# Side-chain requirements of a minibinder for a luciferase domain-containing protein

The target is a luciferase domain-containing protein, or possibly one domain of it.

Target sequence: MSARNAQEKIREEVTKWSGVTVNIHRFGGIEFRLGRRELGHLHGDYQADIPFPIKVRDQLIAEGRAEPHHILPKSGWITFRFRKTSDIQPALELFRLSYELAIKSKVVASQQQVHS

Starting binder sequence: MRLYRLSRRQRREIRRSVRERFAEDGIPDGVFDRLLERTYEFLEEQSVGEDWLEGADLLFDLLWEEEKAQ

All structures and all effects on binding described here come from computational prediction, and none has been measured.

## Helices 2 and 3 of the binder

The first step, Q46M, replaces a polar glutamine in helix 2 with a hydrophobic methionine. The starting binder has no reliable placement on the target, so Q46 has no assignable contacts. Predicted affinity falls, and the starting design remains the parent sequence. The mutant is not reliably placed either, which leaves the loss without a structural explanation.

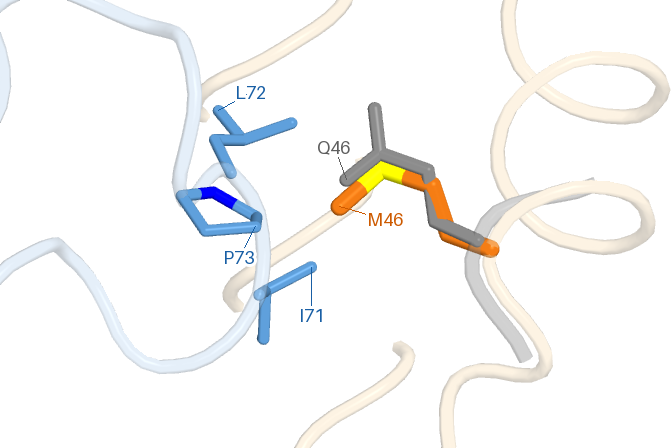
Q46M near target I71, L72 and P73, with the old binder laid onto the new pose, the old side chain in gray, the new one in orange and target residues in blue. These views use one predicted model apiece and draw its polar contacts as dashes; the description keeps to bonds found in a majority of the models.

In helix 3, E54D keeps a negative charge but shortens the side chain by one methylene group; the partners of E54 are likewise undefined. The modelled interaction gets weaker, and the mutation is dropped. No dependable binding mode emerges to show whether the shorter reach is responsible.

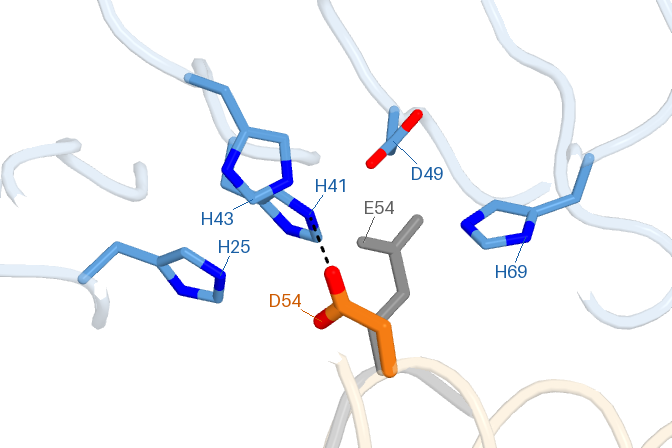
E54D with target H25, H41, H43, D49 and H69, the old binder superposed on the new pose.

G55N introduces an amide side chain at the neighbouring glycine, which also has no known contacts. The result is a predicted loss, so the parent sequence stands. Asparagine might crowd a site suited to glycine, but the docking remains too uncertain to support this.

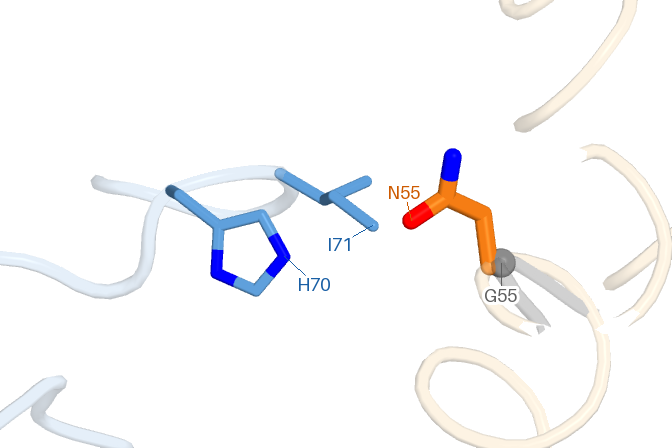
G55N beside target H70 and I71, with the old binder overlaid on the new pose.

The next step returns to binder E54, still without defined partners, and exchanges its carboxylate for a small hydroxyl group through E54S. This is predicted to destabilize the complex and is not kept. Serine gains no trustworthy contacts. Both it and aspartate are shorter than glutamate and less favourable in helices, either of which could contribute.

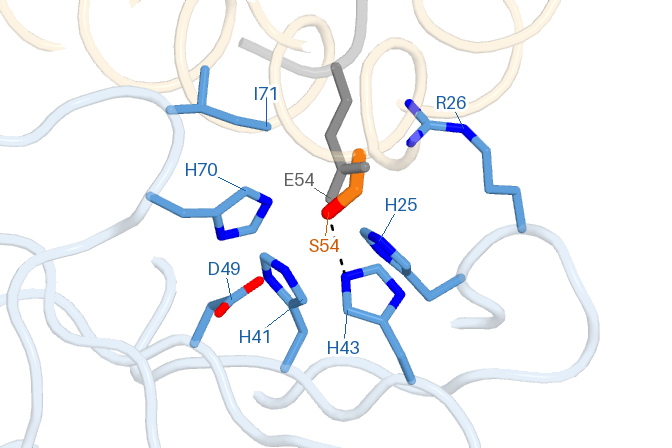
E54S among target H25, R26, H41, H43, D49, H70 and I71.

D61R/L62E reverses one charge in helix 3 and places another at a hydrophobic position, with neither original residue yet located against the target. Predicted affinity falls, and the pair is discarded. The complex is still poorly defined, and the effects of the two mutations cannot be separated.

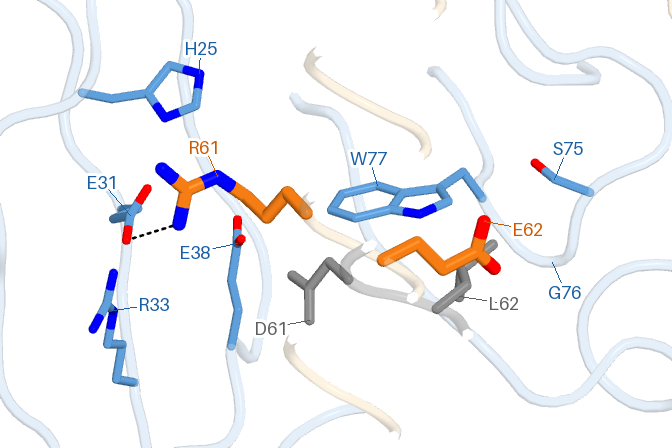
D61R/L62E with target H25, E31, R33, E38, S75, G76 and W77.

E54I/E65R replaces two helix 3 glutamates, both without established contacts, by a branched hydrocarbon and a basic side chain. The modelled interaction is weaker than that of the parent sequence, which is retained. Again there is no reliable placement to interpret. Every variant lacking E54 has fared worse, although here E65R could equally be the cause.

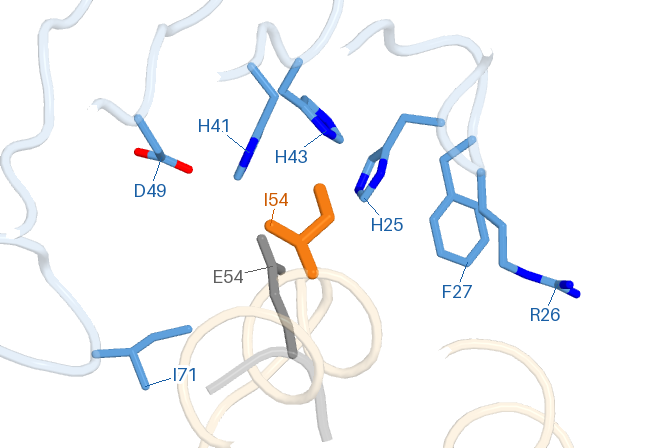
The E54I mutation of E54I/E65R, with target H25, R26, F27, H41, H43, D49 and I71.

## Position 21 in helix 1

R21L substitutes a neutral leucine for a long, positively charged arginine whose contacts are unresolved in the starting design. Predicted affinity rises sharply, and the mutant becomes the parent sequence. The binder now takes up a well-defined position, in which L21 only grazes target R26. So slight a contact hardly accounts for the gain. Removing a positive charge near a target arginine may help the binder settle, at least in this sequence background.

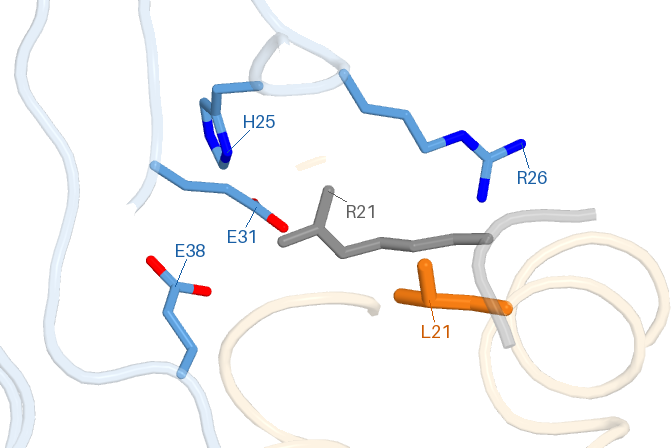
R21L near target H25, R26, E31 and E38.

## Helix 3 and the preceding loop

V48F/E65Y introduces two aromatic rings. In the parent sequence, loop residue V48 lightly brushes target I71 and L72, while E65 lies against target R37 and forms a salt bridge with it. The step brings a large predicted loss and is rejected. The binder no longer docks reliably. Tyrosine cannot preserve the salt bridge, and phenylalanine may be too bulky for the loop site, but neither explanation is isolated.

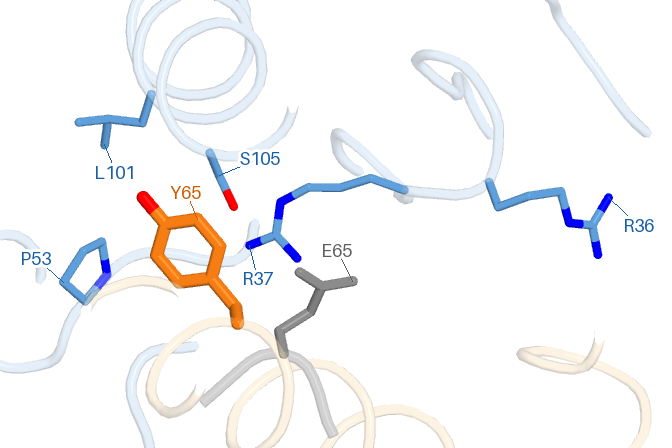
The E65Y mutation of V48F/E65Y, with target R36, R37, P53, L101 and S105.

L62Y/E65Q neutralizes the same glutamate while keeping its shape, and enlarges a leucine that rests on target S75, G76 and W77. The modelled interaction gets much weaker, so neither mutation is carried forward. No new contacts can be assigned with confidence. This step and the previous one both remove the charge that pairs with target R37, which suggests that the salt bridge matters, although a poorly fitting Y62 could also be responsible.

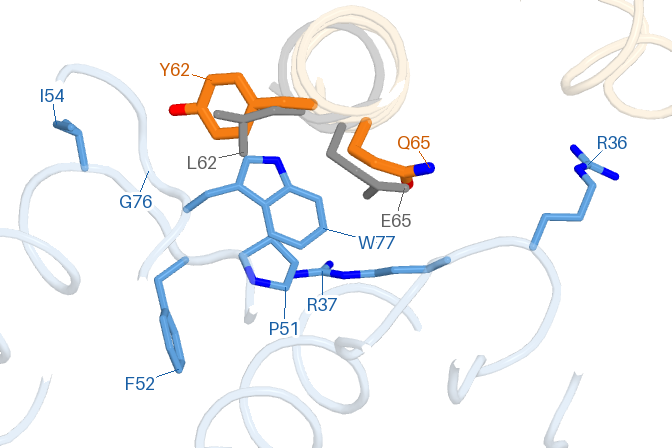
L62Y/E65Q with target R36, R37, P51, F52, I54, G76 and W77.

The single mutation L58E places a carboxylate in the middle of helix 3. L58 sits against target W77 and also shares a backbone hydrogen bond with it. The change is predicted to destabilize the complex severely, and leucine stays. The defined binding mode disappears, probably because a charged group is costly to bury against an indole ring and cannot replace the nonpolar contact.

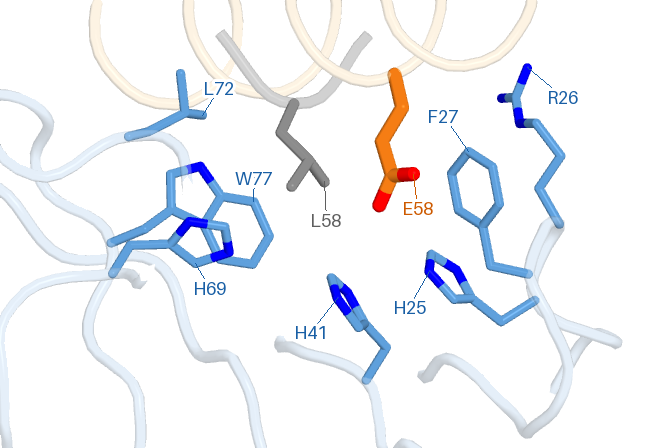
L58E surrounded by target H25, R26, F27, H41, H69, L72 and W77.

W52Y/L59M makes two conservative changes in helix 3. W52 has no persistent contact with the target, and L59 only just reaches target L72 and W77. Predicted affinity rises, and both mutations join R21L in the parent sequence. M59 now packs against target L72, whereas Y52 still has no steady partner. Elsewhere, binder D25 loses its packing against target R36, as does binder L62 against target S75. The flexible, unbranched methionine plausibly fits target L72 better than leucine does, but an indirect contribution from Y52 cannot be excluded.

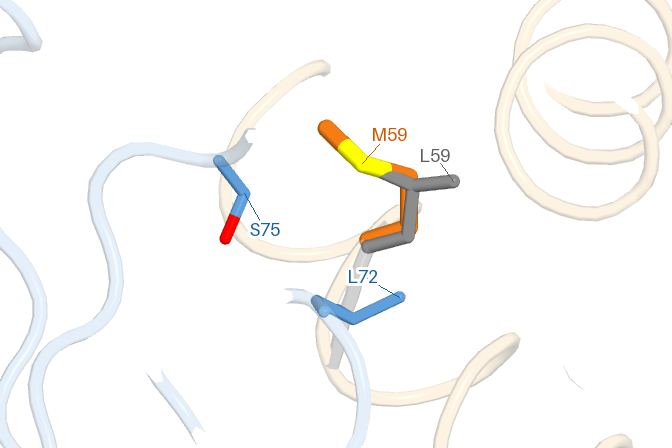
The L59M mutation of W52Y/L59M, beside target L72 and S75.

## Helix 1 and the target's arginines

D25E adds one methylene group to an aspartate that forms a salt bridge with target R36. A predicted loss follows, and the parent sequence keeps D25. The glutamate lies against target R36 but no longer makes the salt bridge. Since the charge is unchanged, geometry is the likely cause: the shorter side chain appears to hold its carboxylate where the guanidinium group can meet it.

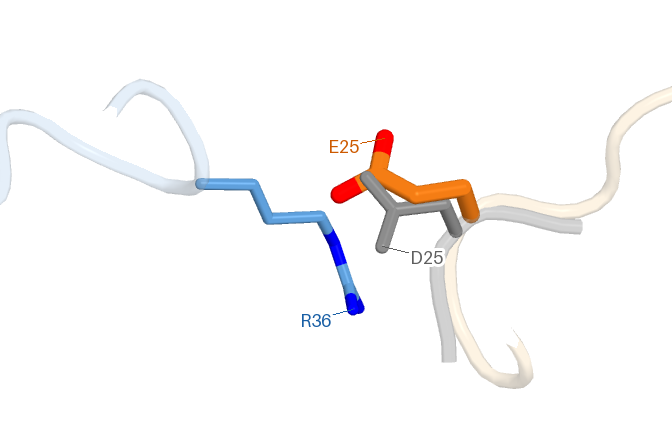
D25E next to target R36.

L21R restores the original arginine in place of a leucine that, in the current parent sequence, packs against target R26. The modelled interaction gets stronger, and the reversion is carried forward. R21 keeps that packing and adds a salt bridge with target E38 and a backbone hydrogen bond to target R36. These polar contacts seem to outweigh its proximity to the like charges of target R33 and R36.

The preference at position 21 has therefore reversed, and the two comparisons differ only by W52Y/L59M. One interpretation is that arginine becomes useful once the rest of the binder is seated well enough to present it to target E38.

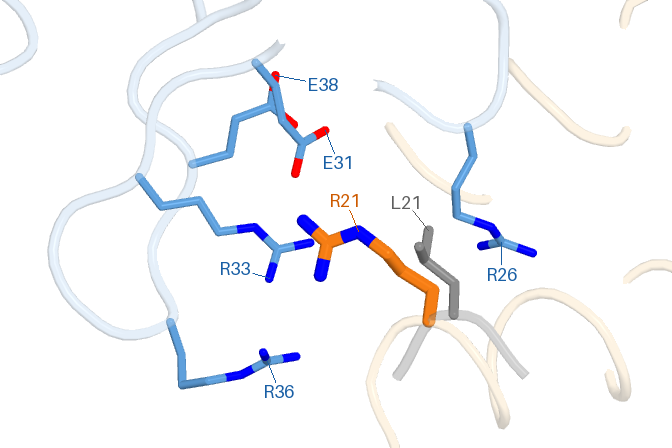
L21R among target R26, E31, R33, R36 and E38.

## Around the target's aromatic residues

L58V keeps position 58 hydrophobic but makes it shorter and β-branched. The leucine now contacts both H41 and W77 of the target and retains its backbone hydrogen bond to the latter. Predicted affinity falls steeply, and the parent sequence is unchanged. The valine variant cannot be placed reliably. Taken with L58E, this suggests that hydrophobicity alone is insufficient, and that the reach and shape of leucine, or its greater helix propensity, also matter.

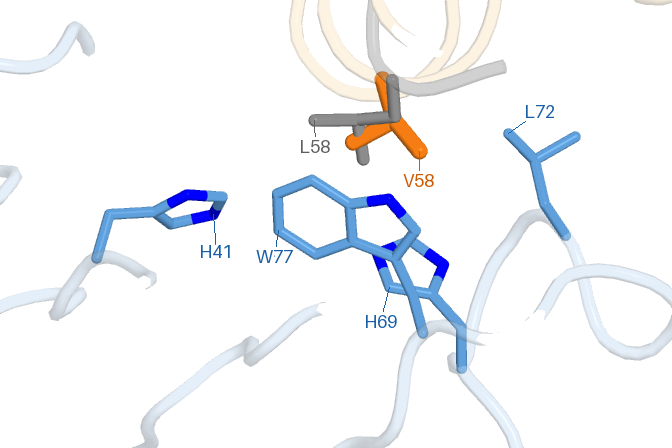
L58V with target H41, H69, L72 and W77.

S17Y/V48I enlarges one residue in helix 1 and another in the loop. S17 hydrogen-bonds to target R26, in part through the backbone, and V48 rests against target I71. Together the mutations give a large predicted loss and are set aside. Y17 lies against target F27 and gives up the hydrogen bonds, while I48, despite its extra carbon, makes only marginal contact with target I71. The new aromatic contact apparently fails to compensate, though the loss cannot be apportioned between the sites.

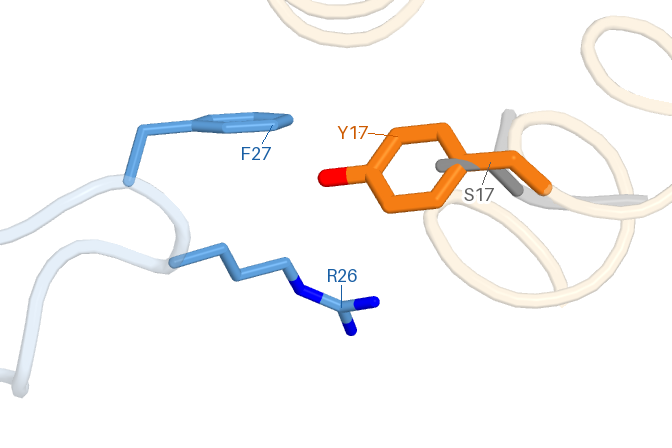
The S17Y mutation of S17Y/V48I, near target R26 and F27.

F42W/L58Q enlarges a helix 2 aromatic residue that has no lasting target contact, and substitutes a neutral amide for the leucine lying against target H41 and W77. The modelled interaction becomes far weaker, and the pair is not adopted. No dependable binding mode remains. L58Q is the more likely cause, given the two single mutations at that position, but W42 may also disturb the binder's own packing.

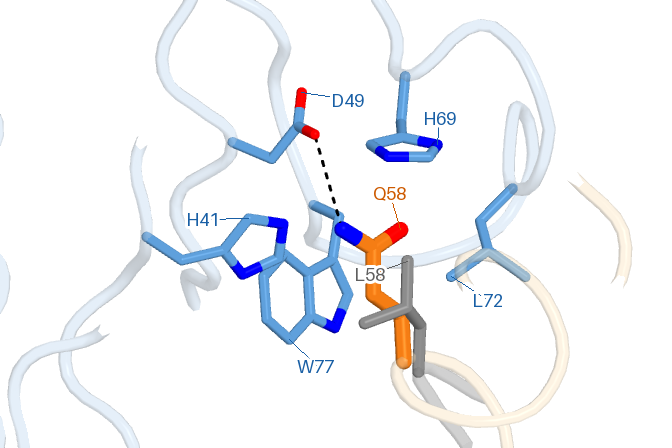
The L58Q mutation of F42W/L58Q, with target H41, D49, H69, L72 and W77.

## The interface as a whole

The best design carries W52Y/L59M, with position 21 returned to arginine. Its predicted affinity is far higher than that of the starting binder, and its interface is modelled with confidence.

Best binder sequence: MRLYRLSRRQRREIRRSVRERFAEDGIPDGVFDRLLERTYEFLEEQSVGEDYLEGADLMFDLLWEEEKAQ

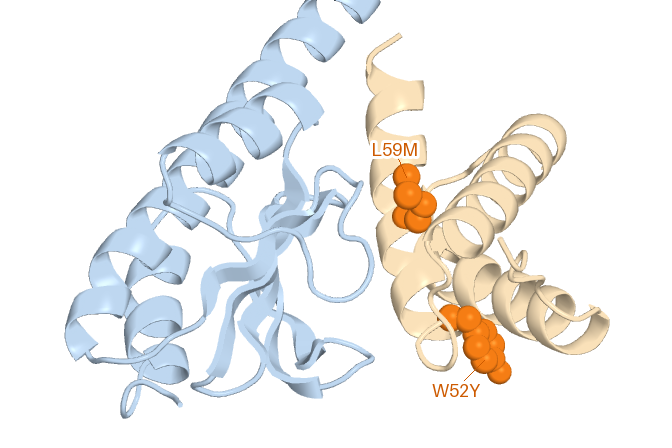
The whole complex, with the target in pale blue, the binder in pale orange and the side chains that differ from the start as orange spheres.

The predictions favor a binder that presents a nonpolar face of helix 3 to the target. Leucine at position 58, against target H41 and W77, is the best-supported requirement. It is flanked by L62 on target W77 and M59 on target L72, the methionine having been tested only together with Y52. Binder L53 and E54 cover target F27, while V48, D51 and E54 meet target I71. Binder Q46 lies against target L72 and K74 and hydrogen-bonds to the backbone of the latter, a role suited to an amide.

Around this patch, the predictions favor polar partners for the target's arginines: S17 and D57 for target R26, E24 and D25 for target R36, and E65 for target R37. The short acid is preferred at position 25. Arginine at position 21 pairs with target E38, but is favored over leucine only in the W52Y/L59M background.

The clearest changes to avoid are a charged or shortened side chain at position 58 and a longer acid at position 25. Replacing Q46, E54 or G55 lowers predicted affinity in the starting background. Larger residues at positions 17, 48 and 62, and loss of the acid at position 65, are also disfavored, although that evidence comes only from paired mutations.